# Binding cytochrome c4: a review of minibinder mutations

A helical methionine stands out at this site on the periplasmic monoheme cytochrome c4 of Shewanella, offering a long, flexible, nonpolar side chain near a mix of polar and charged residues. The binder is a 75-residue helical miniprotein.

Target sequence: MKTFIVSLLVLCGLSTAVYAEGYQVDIERGKALATAQCESCHGLAMIAMAKQFPNLRGQKPAYLNKQLVDFKAGLRLDPLMQSQVSALTAEQLQDVALFYSQQDIPNLSAN

Starting binder: PSESEKEELTRRVVRAVRERLPAEEVVEEMKRRGVSLQDFSDVMDQVALRINTDDEDQVDRLRELYFEIRAKLGL

The predicted pose of the binder on its target:
Amino acid sequence: MKTFIVSLLVLCGLSTAVYAEGYQVDIERGKALATAQCESCHGLAMIAMAKQFPNLRGQKPAYLNKQLVDFKAGLRLDPLMQSQVSALTAEQLQDVALFYSQQDIPNLSAN
Amino acid sequence: PSESEKEELTRRVVRAVRERLPAEEVVEEMKRRGVSLQDFSDVMDQVALRINTDDEDQVDRLRELYFEIRAKLGL
Repeated sequence: MKTFIVSLLVLCGLSTAVYAEGYQVDIERGKALATAQCESCHGLAMIAMAKQFPNLRGQKPAYLNKQLVDFKAGLRLDPLMQSQVSALTAEQLQDVALFYSQQDIPNLSAN
Repeated sequence: PSESEKEELTRRVVRAVRERLPAEEVVEEMKRRGVSLQDFSDVMDQVALRINTDDEDQVDRLRELYFEIRAKLGL
């Protein structure tokens, strides 16, 4: 009688679905980009002074990335934000979303 | 400027907001220290964390100082 070999069935559990080929998100690139292009409106001083610019710090990275992608694609309408992100790559949007998501939620009231 | 120098500049700007001092109290020191746009942004962000942002007079003064100092630095 042939010995049953099940080694091929075990390979189905070795899926690397967690790893995807491609760009590695980088918080330091996100910081540099935010400083150059985002902080003029979304910086702490600016959101304190100008009520129309929302806080981005501490929001979830998937939410921030979705908003940036939707602005770039015209699925969320705001001509100012569309102009800010139109030239950015999808990878740059991921980097800046990570950066802001890692920042502390500001306490802008009281002293 | 070093981190301690930025902290000193931050304290000067906070004082200028709270006491309504003119931008000249800070501008010459920032020029002397070679404050970049990044340094200016770092300082003003720290100022925003330390003033009373529920006080519209302090918020208005922060806004005035922000744009006046930035213009005088050529940033």

All structures here are predicted, and every verdict on binding is computed from their interfaces rather than measured.

That methionine is the target's M49, which meets helix 4 of the starting binder. The binder's helix 3 lies along the target's T35, L44 and A45, and the following loop reaches the target's C-terminal tail. Each trial mutates the template, meaning the best binder so far, and is compared with it.

## Trial 1: S4→A + Q38→R

Predicted affinity following S4→A + Q38→R turns out about the same. Binder position 4, in helix 1, stays clear of the target. On helix 3, Q38 rests against the target's T35 and hydrogen-bonds to it, whereas R38 gives that up and places its positive charge near the target's K31. These unpromising contacts do not explain the even result. The starting design remains the template.

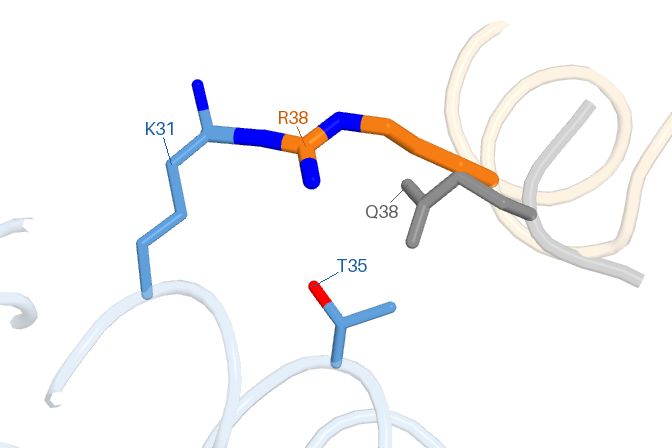
Q38→R near target K31 and T35, with the old side chain gray, the new one orange and target residues blue. Only one of the repeated predictions is pictured each time, with dashes for its possible hydrogen bonds; the text counts only contacts that most of the models share.

## Trial 2: A48→S + E56→Q

In the model, A48→S + E56→Q leaves the binder holding the target less tightly. Serine at 48, on helix 3, keeps alanine's contact with the target's A45, while glutamine at 56, on helix 4, loses a faint touch with the target's K51. A hydroxyl in a nonpolar spot could be costly, as could removing a negative charge near lysine. Neither mutation is kept.

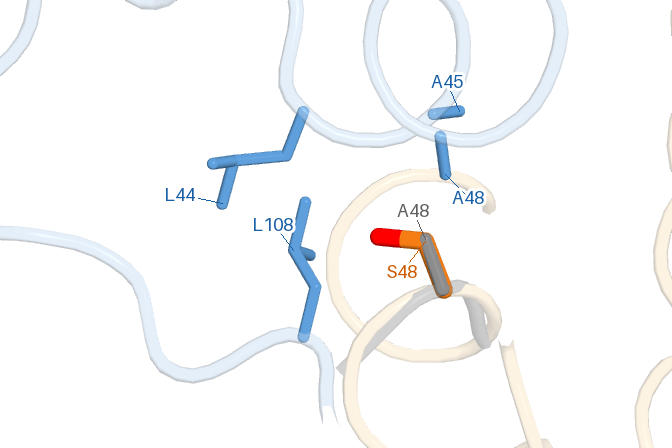
A48→S among target L44, A45, A48 and L108.

## Trial 3: D54→K + R63→H

The predicted effect of D54→K + R63→H is to weaken binding. In the template, the loop residue D54 only grazes the target's S109, but R63 on helix 4 lies against the target's M49 and hydrogen-bonds to its backbone. Histidine may be too short and polar to stand in, though the charge reversal at 54 could also matter. The variant cannot be placed reliably and is dropped.

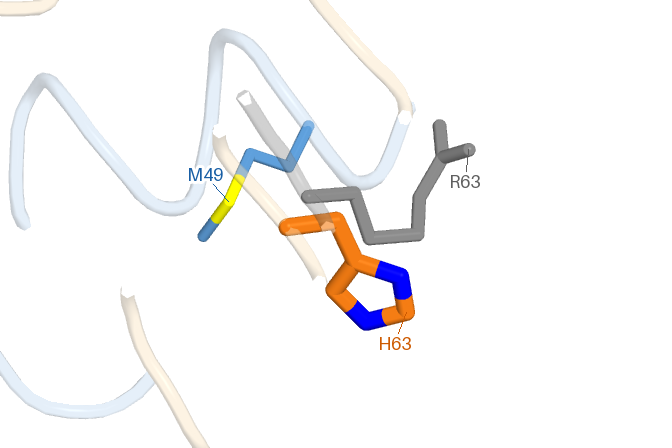
R63→H beside target M49.

## Trial 4: A48→L + R50→Q

With A48→L + R50→Q, the binder is predicted to hold the target far more loosely. Both positions lie on helix 3, where A48 meets the target's A45 and R50 just brushes the target's N111. Alanine against alanine implies a close approach that leucine might obstruct. No dependable complex emerges to confirm this, and the template stands.

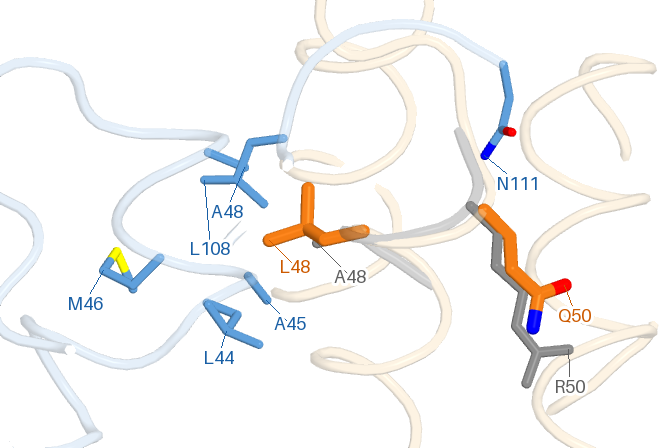
A48→L + R50→Q overlaid on the template's pose, with target L44, A45, M46, A48, L108 and N111.

## Trial 5: D45→V + A48→G

One would expect the D45→V + A48→G variant to bind much more weakly than the template. The binder's D45, on helix 3, sits near the like charge of the target's E39, but it also hydrogen-bonds to the backbone of target L44 and A45. Valine removes the repulsion but cannot make those bonds. Glycine at 48 loses a methyl group and tends to loosen helices. The variant's placement is uncertain, and it is set aside.

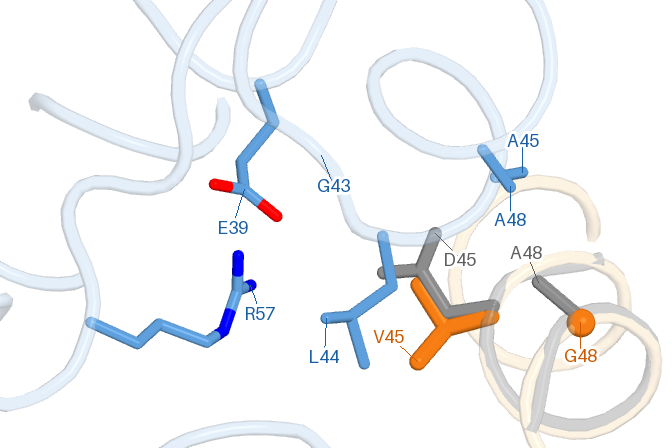
D45→V + A48→G on the template's pose, with target E39, G43, L44, A45, A48 and R57.

## Trial 6: E56→D + L62→A

Computed affinity after E56→D + L62→A comes out far lower. Both mutations shorten side chains on helix 4. Position 56 keeps its charge and has little target contact to lose, whereas L62 presses against the target's M49. A gap beside that methionine is the likelier cause, although the model offers no trustworthy arrangement to inspect. The template is unchanged.

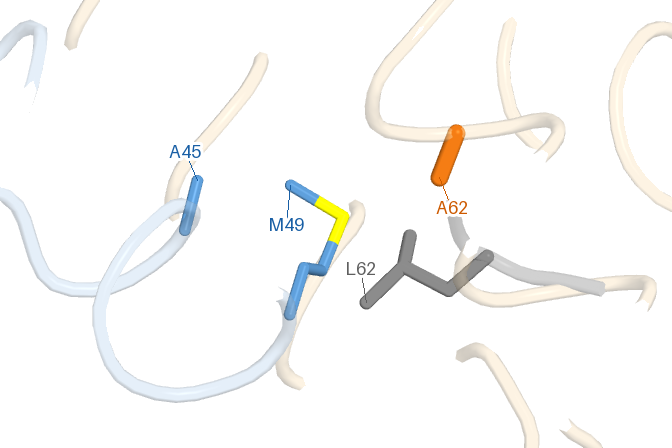
L62→A near target A45 and M49.

## Trial 7: M44→I + I51→T

The pair M44→I + I51→T probably leaves the binder much less tightly bound, according to the prediction. The binder's M44, on helix 3, skims the target's A45, and the loop residue I51 skims the target's N111. Such marginal contacts do not explain so large a loss. Disturbed packing within the binder is possible, but the variant has no reliable docking geometry. Both mutations are discarded.

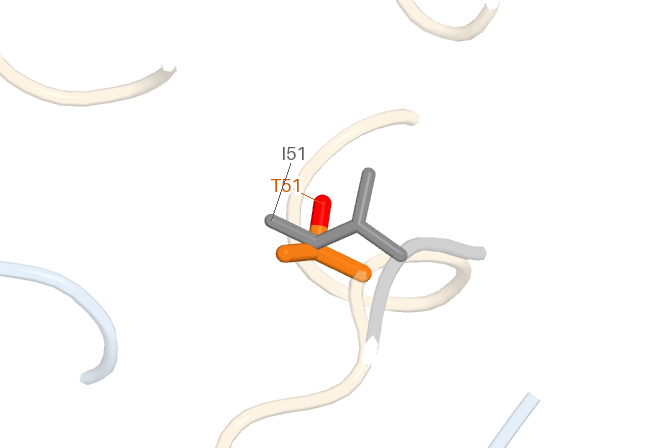
I51→T on the template's pose, with no target residue close enough to draw.

## Trial 8: R50→D + L62→Y

The modelled effect of R50→D + L62→Y is to weaken binding greatly. The first reverses a charge at the interface's edge, by the target's N111. The second puts a rigid, hydroxyl-bearing ring where leucine meets the target's M49, and it may simply not fit. The model cannot settle on a complex, so the template stays.

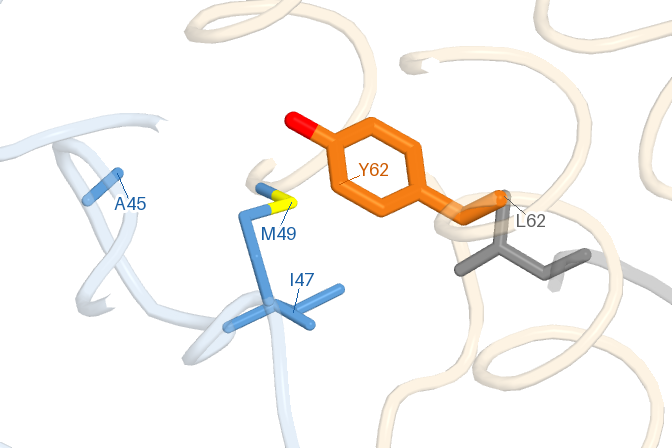
L62→Y near target A45, I47 and M49.

## Trial 9: S41→F + R63→F

With S41→F + R63→F, the binder is predicted to grip the target more tightly. On helix 3, S41 makes no lasting contact, but F41 reaches across the target's T35 and E39. On helix 4, F63 gives up arginine's hydrogen bond yet still covers the target's M49, and aromatic rings generally pair well with methionine.

Elsewhere, the binder's N52 now touches target N111, its V59 joins the group around target M49, and its R70 hydrogen-bonds to target S40. More buried nonpolar surface plausibly explains the gain, though neither phenylalanine can be credited alone. This variant becomes the template.

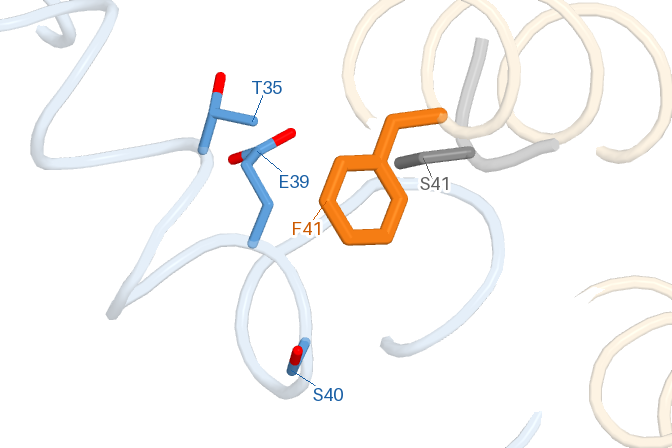
S41→F with target T35, E39 and S40.

## Trial 10: A48→L + L49→Q

One would expect A48→L + L49→Q to bind far more weakly than the new template. The binder's L49, on helix 3, nestles against the target's L44 and L108, while its backbone hydrogen-bonds to the target's N111. Glutamine brings a polar amide to that greasy patch, and leucine at 48 may again crowd the target's A45. No convincing complex is found, and neither mutation carries forward.

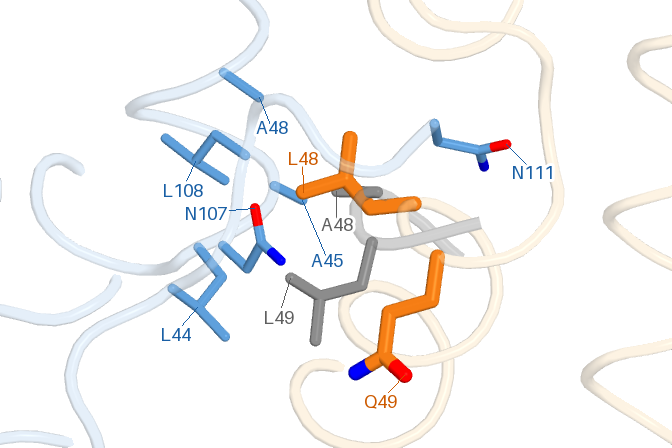
A48→L + L49→Q among target L44, A45, A48, N107, L108 and N111.

## Trial 11: L37→F + L49→I

Predicted affinity following L37→F + L49→I turns out much lower. The binder's L37, on helix 3, leans on the target's T35, and its L49 on the target's L44 and L108. Both replacements remain hydrophobic, so shape is the suspect: phenylalanine is bulkier, and isoleucine branches closer to the backbone. The new contacts cannot be read with confidence, and the template holds.

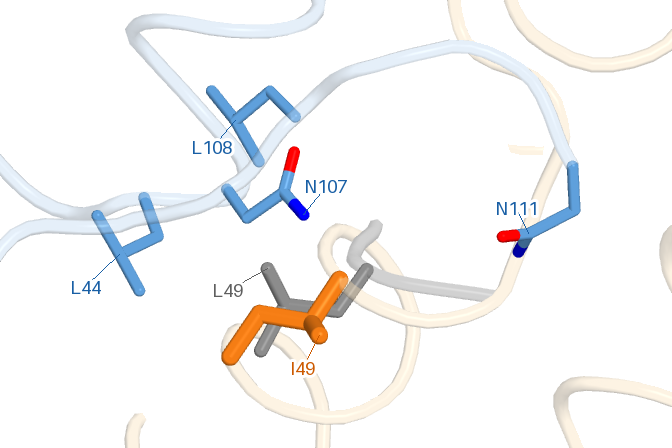
L49→I with target L44, N107, L108 and N111.

## Trial 12: A48→E + L62→M

In the model, A48→E + L62→M leaves the binder with a far weaker hold. Glutamate brings bulk and charge to the close contact with the target's A45. Methionine at 62 is a milder change, though more flexible than the leucine facing the target's M49. The glutamate seems the likelier problem, but the two cannot be separated. The variant lacks a well-defined placement and is dropped.

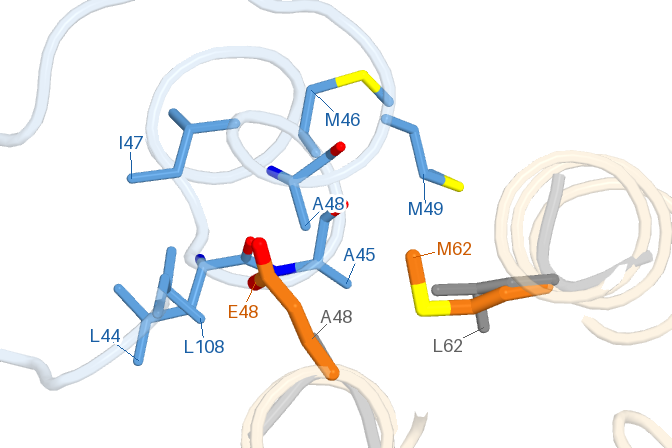
A48→E + L62→M on the template's pose, with target L44, A45, M46, I47, A48, M49 and L108.

## Trial 13: L62→R + Y66→E

What L62→R + Y66→E does to predicted binding is weaken it sharply. The binder's Y66, on helix 4, spreads over the target's A45, M46 and M49, and its L62 also touches that last methionine. Two charged side chains would presumably be costly to bury against this nonpolar surface. The model finds no credible arrangement, and the template is retained.

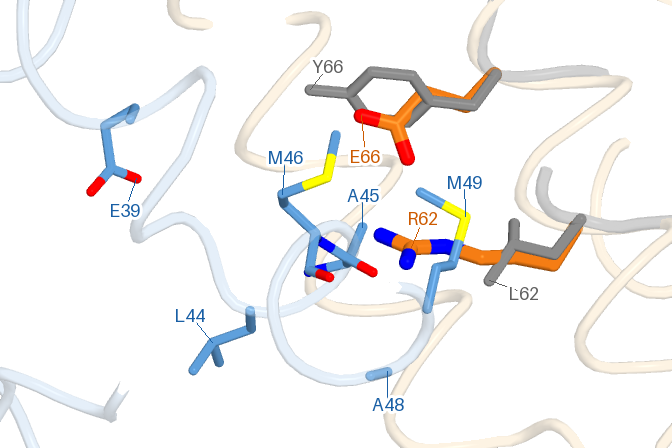
L62→R + Y66→E on the template's pose, with target E39, L44, A45, M46, A48 and M49.

## Trial 14: Q38→S + L62→Y

With Q38→S + L62→Y, the binder is computed to bind far more loosely. In this template Q38 lies against the target's K31 and T35, which serine may be too short to reach. Tyrosine at 62 now accompanies a large loss with two different partners, strengthening the suspicion that it fits poorly by the target's M49. The binding geometry is unresolved, and the pair is not kept.

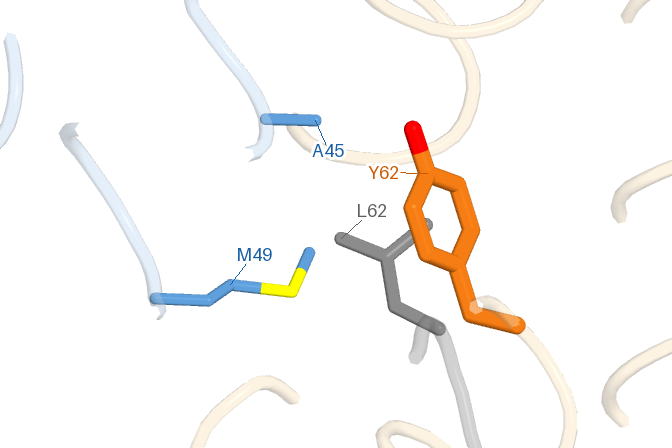
L62→Y beside target A45 and M49.

## Trial 15: L49→I + Y66→F

One would expect the L49→I + Y66→F variant to bind much more weakly. The binder's F66 preserves tyrosine's contacts with target A45, M46 and M49. Its I49 still meets target L44 but loses both target L108 and the backbone hydrogen bond to target N111. Together with trial 11, this points toward position 49, although a role for the tyrosine hydroxyl is not excluded. The template stays.

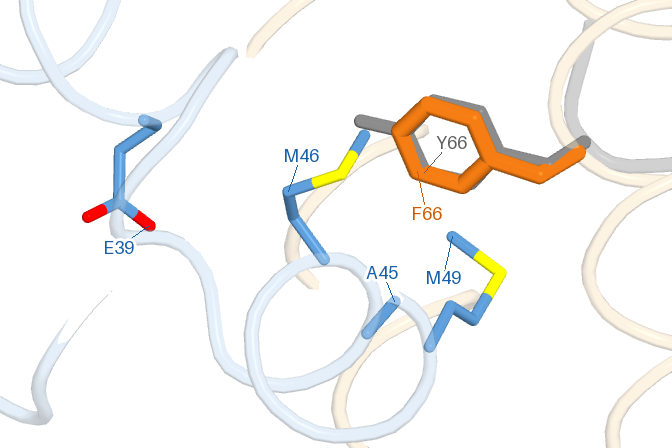
Y66→F with target E39, A45, M46 and M49.

## Trial 16: S4→A + Q38→R

Predicted affinity following S4→A + Q38→R turns out higher. Binder position 4 again stays away from the target. R38 keeps glutamine's contacts with target K31 and T35, adds a hydrogen bond to T35 and forms a salt bridge with target E39. The binder's N52 loses its contact with target N111.

The same pair makes no clear difference in trial 1, so its value depends on the phenylalanines added in trial 9. Perhaps the binder's F41, one helical turn away, helps position the arginine. Both mutations enter the template.

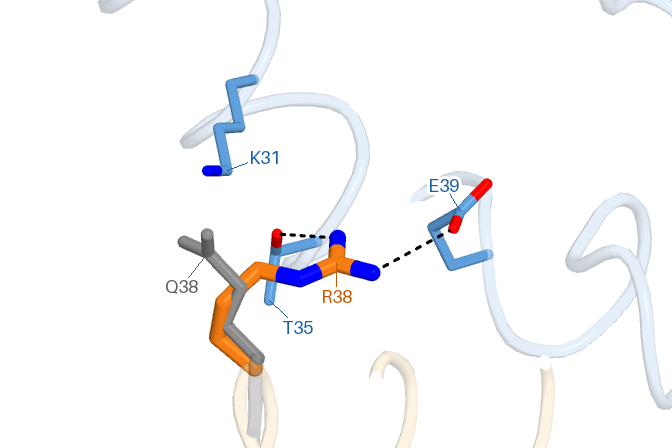
Q38→R with target K31, T35 and E39.

## Trial 17: M44→D + R70→Q

The prediction is that M44→D + R70→Q leaves the binder far less tightly bound. Aspartate replaces a nonpolar residue that lightly touches the target's A45, and may unsettle helix 3. Glutamine is shorter than R70, on helix 4, and may miss its hydrogen bond to the target's S40. With no dependable complex, either explanation remains open. The template is unchanged.

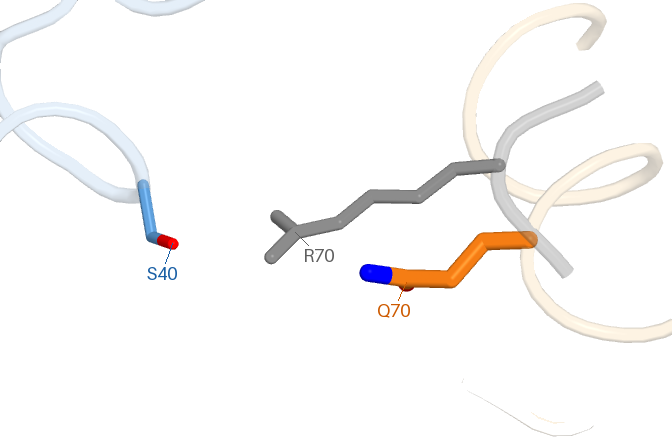
R70→Q on the template's pose, beside target S40.

## Trial 18: R38→D + R70→K

The computed effect of R38→D + R70→K is to weaken binding. The binder's D38 still hydrogen-bonds to target T35 and trades the salt bridge with target E39 for one with target K31, but it loses arginine's packing. Its K70 keeps the positive charge yet no longer engages target S40. Arginine's reach may matter at either position, and both arginines stay.

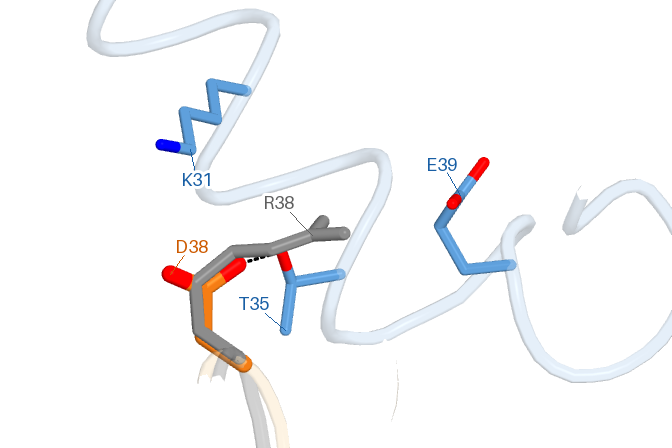
R38→D with target K31, T35 and E39.

## Trial 19: L49→T + Y66→E

With L49→T + Y66→E, the binder is predicted to hold the target much more loosely. Threonine offers less nonpolar surface to the target's L44, and glutamate replaces the ring that covers the target's A45, M46 and M49. Both plausibly erode the hydrophobic center of the interface. The model cannot place the variant with confidence, and it is discarded.

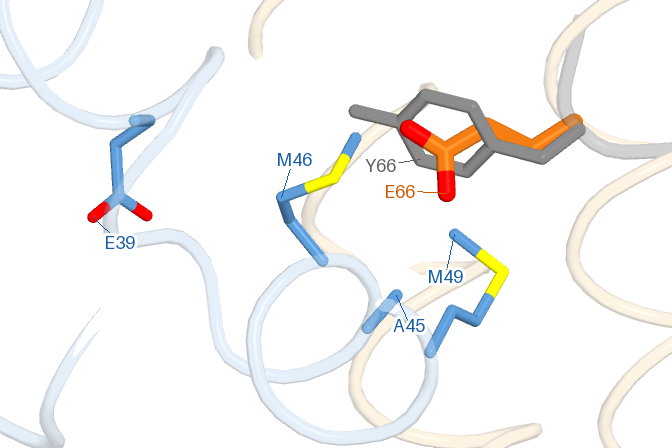
Y66→E on the template's pose, with target E39, A45, M46 and M49.

## What the target asks of a binder

The best design overall comes from trial 16 and carries S4→A + Q38→R + S41→F + R63→F. Its interface is modelled with confidence, and it is predicted to bind far better than the starting design.

Final binder: PSEAEKEELTRRVVRAVRERLPAEEVVEEMKRRGVSLRDFFDVMDQVALRINTDDEDQVDRLFELYFEIRAKLGL

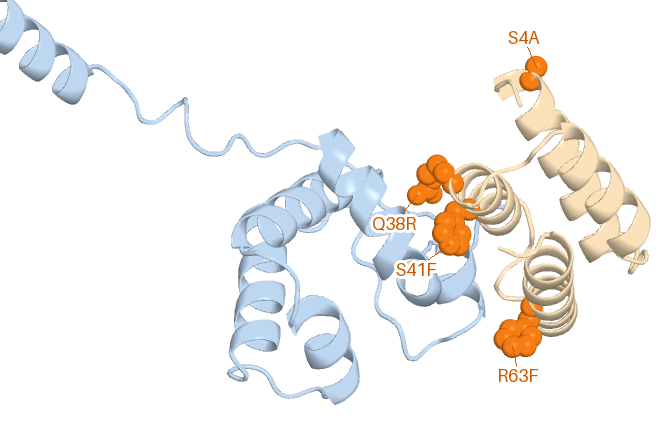
The whole final complex, with the target pale blue, the binder pale orange and side chains that differ from the start as orange spheres.

The predictions favor a nonpolar cradle for the target's methionines. Binder V59, L62, F63 and Y66 surround target M49, while binder Y66 and F67 cover target M46. On helix 3, they favor a small alanine at 48 against target A45, leucine at 49 against target L44, and L37 and an aromatic F41 over target T35.

Polar contacts frame this center. With both new phenylalanines present, the models favor arginine at binder position 38, paired with target E39, and they retain R70 reaching target S40. The binder's D45 hydrogen-bonds to the backbone of target L44 and A45 and, in the final model, forms a salt bridge with target R57, so its closeness to target E39 is a poor reason to remove it.

Because every trial pairs two mutations, these preferences are inferences. The predictions argue against charge at binder positions 48, 62 and 66, against larger or polar side chains at 48, and against replacing the leucines at 49 and 62, even with similar hydrophobic residues.